Engineer: How does a binder hold a helical surface that mixes hydrophobic side chains with acidic ones and runs into loops with exposed backbone? That is the problem at this site on FliS, a flagellar secretion chaperone from Curvibacter.

The target sequence is: MFTPVSTRAASAYQRVGVETSITGADPHQLVVLLFDGLLDSLSKVSGAMRRGDIQEKSRYLNKAIQILQDGLRGVLNEKEGGDVAKNLDSLYSYAVFELTKANLSNSPEAVQSVIELIRPVAEAWKAIRPQTR

The starting minibinder, 94 residues long, is: SLDDELDEMFDFLEKRGIVDISPSRKKALKKGFKKNPNALVFFIELIEHPHGVKFPKKFVKILEALEDVIDQSDENHDETKKQVKKLKKKFKKN

The predicted pose of the binder on its target:
């Protein structure tokens, strides 16, 4: 069964500079890579804030927001996902809002709060075995 | 406790091949669910919808333990509390 999520995830993946084969990619693994890229980018934002490195902060913050907006939200299927897709979309939207506030306040603690918000969801996704059909 | 209830839930899911969770990931999930109660709600919903899992009625206890965590928090979790009540209602019918 073809799903539209693979095309959208692949596009978001290219924007964040992660090298991988897009052809034949498993949709579950693509979401894992999006979460890993997001959490990695957020860690780099926090580090850059602590060092006062404004250029690196902006670069990885933009990457993190792009992963959330174009990647993770972009792969949600509200028809199949129902309430869970709606709840995830709200979570990702909230994360973007909180990151925008964290940037304005230059607060690594606020970025860490977003990491703590996302990490359990990412770990939950990784824990769930992909459906083989 | 929430930890004990989570371990029972993880065993249930592992026996059905729904999850594959290392001990370190279990520890991270438990810590994360305490810090962000919404994450446990998302975990349950991520499993129920795509996999068609009905959680047995006995797992109402995990939701009750989560409510205790929410009630002891100084943070506002009103929306999460609402979602937990909805899930409790669903589990009681299973």
């Amino acid at each position: 069964m073809f799903t539209p999520v693979s095309t959208r995830a692949a596009s978001a993946y290219q924007r964040v500079g992660v090298e991988t084969s897009i052809t034949g990619a498993d949709p579950h693994q693509l979401v894992v890579l999006l979460f890993d890229g997001l959490l990695d980018s957020l860690s780099k934002v926090s580090g850059a804030m602590r060092r006062g490195d404004i250029q690196e902060k902006s670069r990885y913050l933009n990457k993190a927001i792009q992963i959330l907006q174009d990647g993770l939200r972009g792969v949600l299927n509200e028809k199949e996902g129902g309430d869970v897709a709606k709840n995830l979309d709200s979570l990702y939207s909230y994360a973007v809002f909180e990151l925008t506030k964290a940037n304005l306040s230059n607060s690594p603690e606020a970025v860490q709060s977003v990491i703590e918000l996302i990490r359990p969801v990412a770990e939950a996704w990784k824990a769930i075995r992909p459906q083989t059909r | 406790s929430l930890d004990d209830e989570l371990d029972e839930m993880f065993d249930f899911l592992e026996k059905r091949g729904i999850v594959d969770i290392s001990p370190s990931r279990k520890k991270a999930l438990k810590k994360g669910f305490k810090k962000n109660p919404n994450a446990l709600v998302f975990f349950i919903e991520l499993i129920e919808h795509p996999h068609g899992v009905k959680f047995p009625k006995k797992f109402v206890k995990i939701l009750e333990a989560l409510e205790d965590v929410i009630d002891q928090s100084d943070e506002n979790h009103d929306e999460t509390k609402k979602q937990v009540k909805k899930l409790k209602k669903k589990f009681k019918k299973n």

Analyst: All the structures and outcomes here are model predictions, and none has been checked by experiment.

Engineer: The binder's Lys35, in helix 2, forms a salt bridge with target Glu116. What's the predicted binding outcome of K35Y?

Analyst: A large reduction. The variant has no reliable bound arrangement. Tyrosine cannot supply the positive charge, and its ring may also fit poorly there.

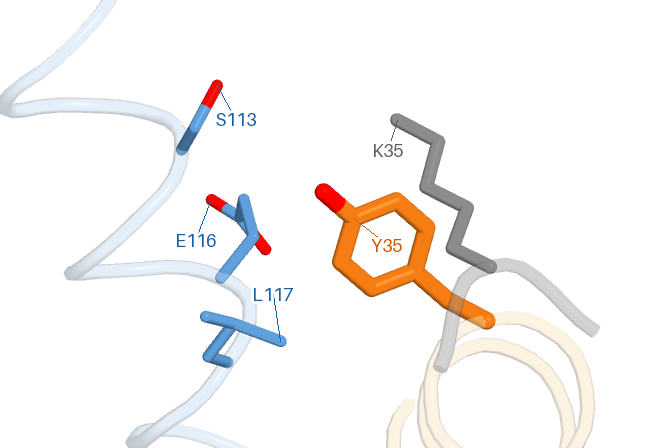
K35Y, with the old side chain in gray, the new one in orange, and target Ser113, Glu116 and Leu117 in blue. The close-ups each come from a single predicted structure, whose polar contacts are dashed; the discussion ignores those that don't recur across predictions.

Engineer: Binder Gly32, in the same helix, just grazes target Pro120. Is G32W a predicted improvement over the parent sequence?

Analyst: No, it's a big step backward, and the binder's placement becomes uncertain. The helix probably passes too close to the proline to leave room for an indole ring.

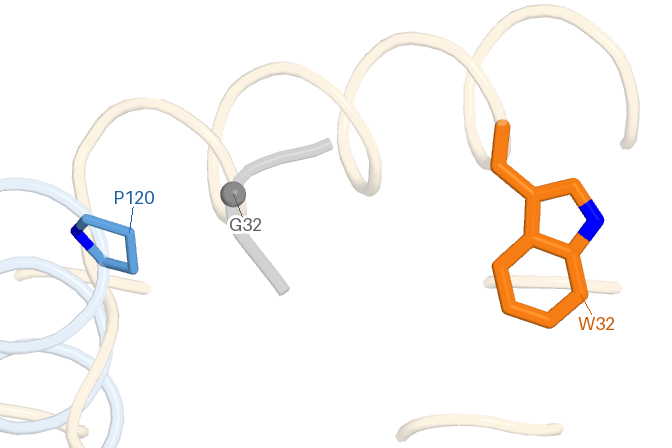
G32W near target Pro120, with the variant superimposed on the parent's pose.

Engineer: Arg25, also in binder helix 2, pairs with target Glu123 and rests against Lys126 and Ala127. Is R25W predicted to bind more strongly?

Analyst: No, it appears to bind far more weakly, with no dependable model of the complex. Rigid, neutral tryptophan is probably a poor substitute for a flexible chain carrying a positive charge to the glutamate.

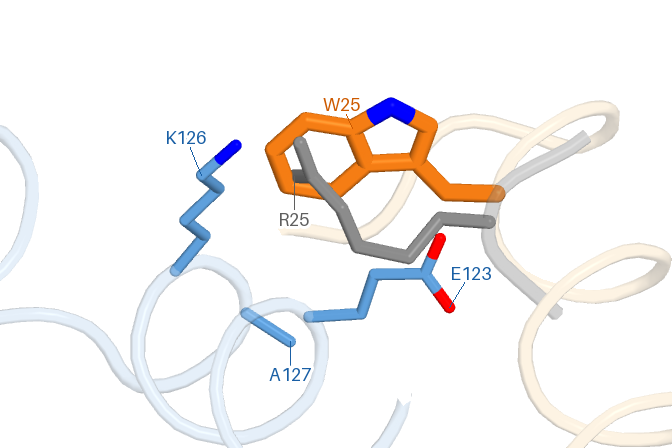
R25W with target Glu123, Lys126 and Ala127.

Engineer: In binder helix 3, Phe42 touches target Val121. Does F42I weaken or strengthen the predicted grip?

Analyst: It strengthens it greatly, and this variant becomes the parent sequence. Ile42 meets target Asn87 and Leu88 as well as Val121, while binder Asn38 gains a hydrogen bond to Asn87. The smaller, branched side chain probably lets helix 3 settle better against the target's helices.

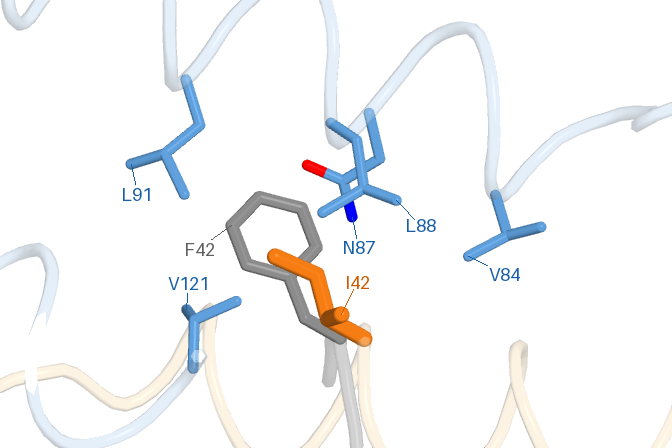
F42I among target Val84, Asn87, Leu88, Leu91 and Val121.

Engineer: Take R25E, H49S and Q83E together. Binder Arg25 pairs with target Glu123. His49, in helix 3, hydrogen-bonds to the target's Glu80 backbone and touches Gly81, and Gln83, in helix 5, bonds to target Asn87. Does predicted binding rise?

Analyst: No, it falls. Glu25 and Ser49 make no lasting contact, binder Glu83 sits near target Asp83, and binder Val19 and His51 lose packing, though Phe33 gains some. Adding acids opposite an acidic surface plausibly hurts, but no single replacement can be blamed.

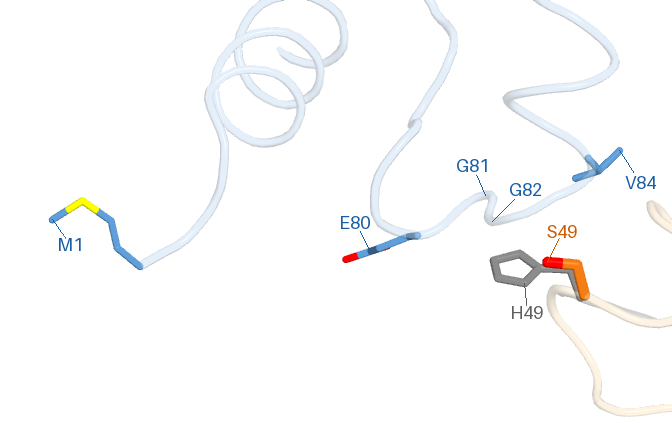
H49S with target Glu80, Gly81, Gly82 and Val84.

Engineer: The binder's loop residue Ile18 pairs its backbone with that of target Arg129. In helix 3, Ala39 touches target Pro120, and Ile42 meets Asn87, Leu88 and Val121. What's the computed binding outcome of I18L, A39L and I42F?

Analyst: A large reduction, without a trustworthy bound structure. Restoring phenylalanine undoes a favorable change, and Leu39 may crowd the proline, but this trial doesn't separate the effects.

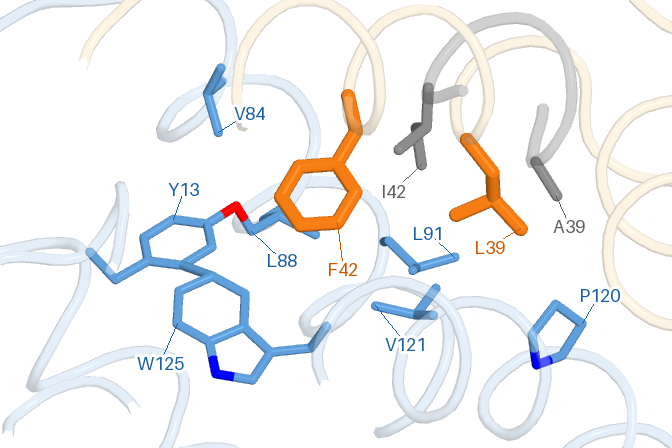
I42F and A39L with target Leu88, Pro120, Val121 and Trp125.

Engineer: His51, in binder helix 3, lies against target Gln131 and hydrogen-bonds to it. Is H51Y a predicted improvement?

Analyst: No, it's on par, so the parent sequence keeps histidine. Tyr51 only brushes Gln131, which suggests that this side-chain contact contributes little.

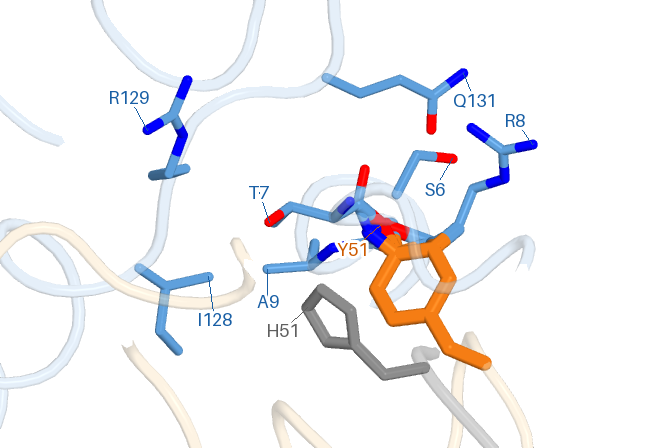
H51Y with target Ile128, Arg129 and Gln131.

Engineer: Now I18L and A39L, at the contacts with target Arg129 and Pro120, come with E45L. Glu45, in binder helix 3, touches target Val84, bonds to Asn87 and sits near the similarly charged Asp83. Is this variant predicted to bind more strongly?

Analyst: No, it appears to bind far more weakly and cannot be placed with confidence. Leu45 removes a repulsion but cannot make the side-chain hydrogen bond. Both trials containing I18L and A39L fare badly, which casts suspicion on that pair without isolating either.

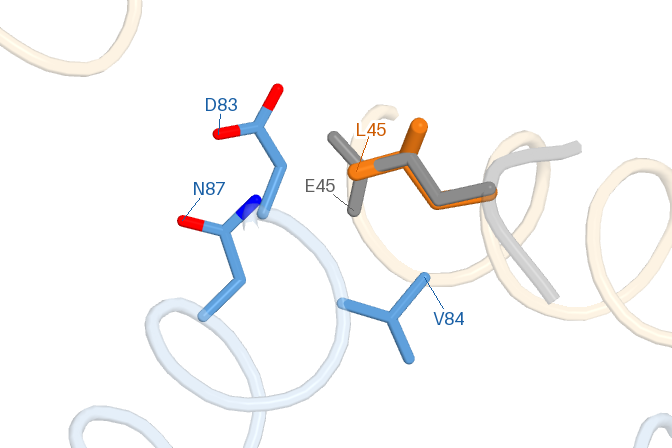
E45L with target Asp83, Val84 and Asn87.

Engineer: Binder His49 still contacts target Gly81 and the Glu80 backbone. Does H49L alone weaken or strengthen the modelled grip?

Analyst: It strengthens it, and Leu49 joins Ile42 in the parent sequence. Yet leucine has no persistent target contact, binder Glu45 loses its bond to target Asn87, and binder His51 stops packing against Gln131. The contacts don't explain this gain.

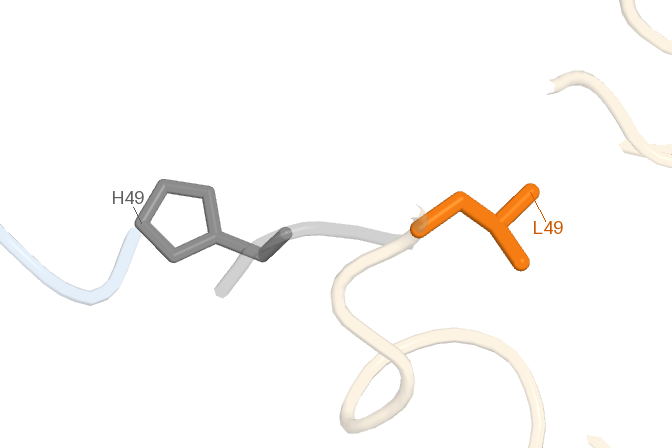
H49L, with the earlier binder superimposed on the new pose and no target residue close enough to draw.

Engineer: Leu29, in binder helix 2, nestles against target Glu123 and Ala124. Does predicted binding rise after L29Y?

Analyst: No, it falls sharply, and no convincing complex emerges. The space over the small alanine probably suits leucine better than a longer ring with a polar tip.

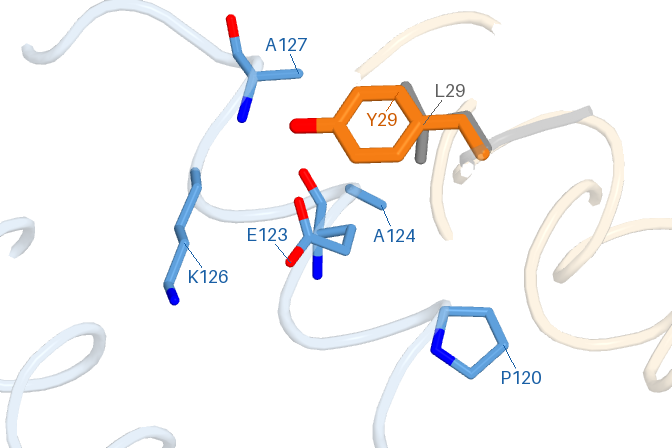
L29Y superimposed on the parent's pose, near target Pro120, Glu123, Ala124 and Ala127.

Engineer: Ile47, in binder helix 3, touches target Ile128. What's the expected binding outcome of I47L?

Analyst: A reduction. Leu47 still reaches Ile128, but binder Asp20 loses its packing against target Arg129. The two side chains differ only in branching, so the change of shape may disturb the binder's nearby loop.

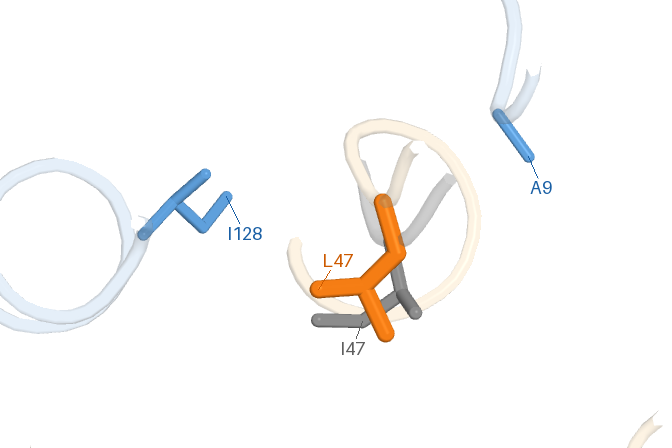
I47L with target Ala9 and Ile128.

Engineer: Back to binder Ile42, against target Asn87, Leu88 and Val121. Is I42Y a predicted improvement over the parent sequence?

Analyst: No, it's a major step backward. Tyr42 keeps those partners and adds target Leu91, while the hydrogen bond to Asn87 passes from binder Asn38 to Glu45. Since phenylalanine also does worse than isoleucine, an aromatic ring seems too bulky here, even when it reaches more of the target.

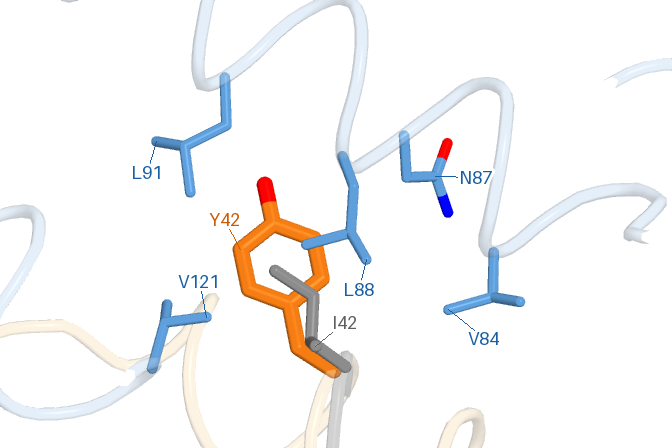
I42Y among target Val84, Asn87, Leu88, Leu91 and Val121.

Engineer: One helical turn along, binder Leu46 sits against target Val84, Trp125 and Ile128. Is L46K predicted to bind more strongly?

Analyst: No, it appears to bind much more weakly. Lys46 keeps Trp125 and Ile128 and forms a salt bridge with target Glu80, but loses Val84, and packing shifts elsewhere. The bridge probably cannot repay the cost of putting a charge in a hydrophobic patch.

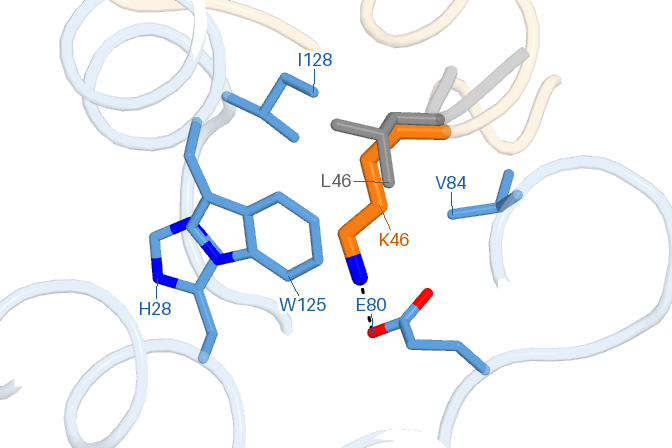
L46K with target Glu80, Val84, Trp125 and Ile128.

Engineer: Consider E45Q, L49H and P50N, all in binder helix 3. Glu45 touches target Val84 close to Asp83, while Leu49 and Pro50 have no stable partner. Does the combination weaken or strengthen the predicted grip?

Analyst: It strengthens it, and all three enter the parent sequence. Gln45 lies against target Asp83 and Val84 and bonds to Asn87, which loses its bond to binder Gln83. His49 regains the target's Glu80 backbone and touches Gly81 and Val84. Asn50 makes a backbone hydrogen bond with target Gln131, and binder His51 bonds to the Arg129 backbone. Relieving charge repulsion and removing a helical proline could both help, but the credit belongs to the set.

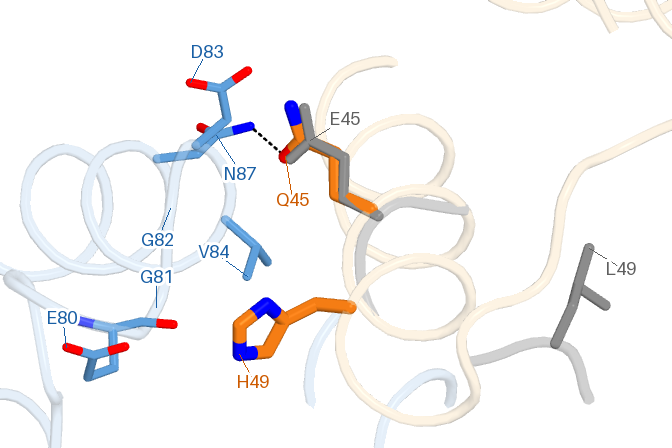
E45Q and L49H with target Glu80, Gly81, Asp83, Val84 and Asn87.

Engineer: In the binder's loop, Asp20 bonds backbone to backbone with target Ala127 and leans on Arg129. Does computed binding rise after D20Q?

Analyst: No, it stays flat, so Asp20 remains. Gln20 keeps the backbone bond and adds a hydrogen bond to Arg129, while binder Arg25 loses its packing against target Lys126 and Ala127. The gain and losses may cancel.

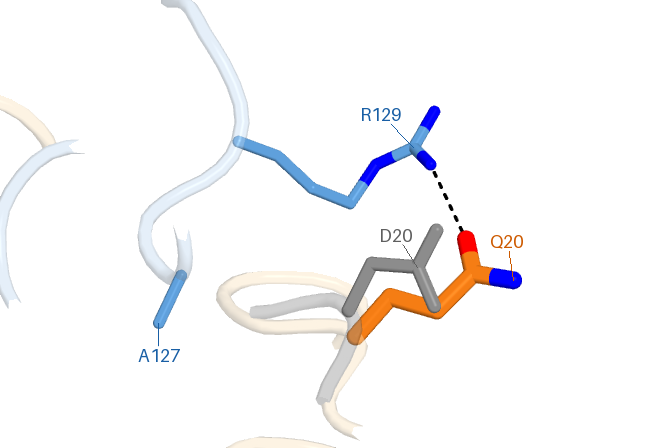
D20Q with target Ala127 and Arg129.

Engineer: Its loop neighbor Ile21 touches target Ala127. What's the predicted binding outcome of I21M?

Analyst: No meaningful shift, and Ile21 stays. Methionine covers the same alanine, binder Arg25 gains a bond to the target's Lys126 backbone, and binder Asp20 stops packing against Arg129. Either hydrophobic side chain seems adequate.

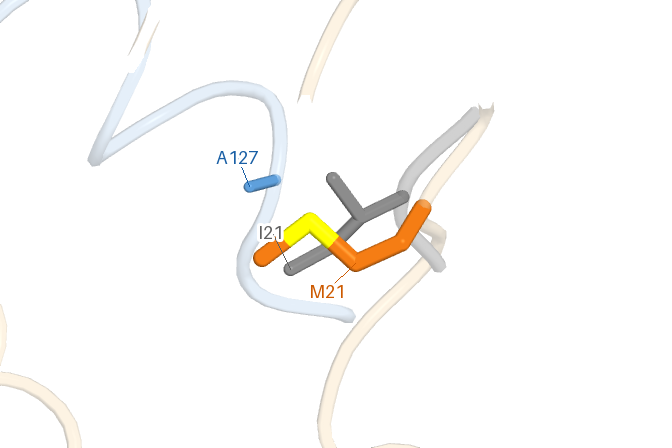
I21M with target Ala127.

Engineer: Which design is best overall?

Analyst: The one carrying F42I, E45Q and P50N, with histidine back at position 49. It is predicted to bind far better than the start, and its interface is modelled with confidence.

Its sequence is: SLDDELDEMFDFLEKRGIVDISPSRKKALKKGFKKNPNALVIFIQLIEHNHGVKFPKKFVKILEALEDVIDQSDENHDETKKQVKKLKKKFKKN

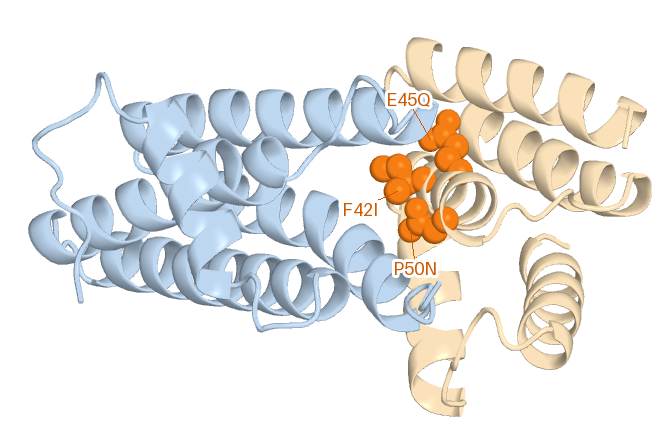
The final complex, with the target in pale blue, the binder in pale orange and the side chains that differ from the start as orange spheres.

Engineer: So what does this target want from a binder?

Analyst: The predictions favor a closely fitted aliphatic core: binder Ile42 against target Leu88 and Val121, Leu46 against Val84, Trp125 and Ile128, Ile47 against Ile128, and Leu29 over Ala124. Near target Pro120, they favor keeping binder Gly32 small, and perhaps Ala39 too.

Around that core, they favor binder Arg25 opposite target Glu123, and lysine over tyrosine at position 35, although its salt bridge is absent from the final interface. Neutral, polar Gln45 near target Asp83 does well together with His49 and Asn50, though leucine also serves at 49 in an earlier parent sequence. The binder's loop holds target Ala127 and Arg129 through backbone bonds, and positions 20, 21 and 51 tolerate the replacements tried.

The predictions argue against aromatic rings at binder positions 25, 29, 32, 35 and 42, a lysine at 46, and probably extra acids facing the target's own. They reward a side chain that fits its surroundings more consistently than one that simply adds contacts.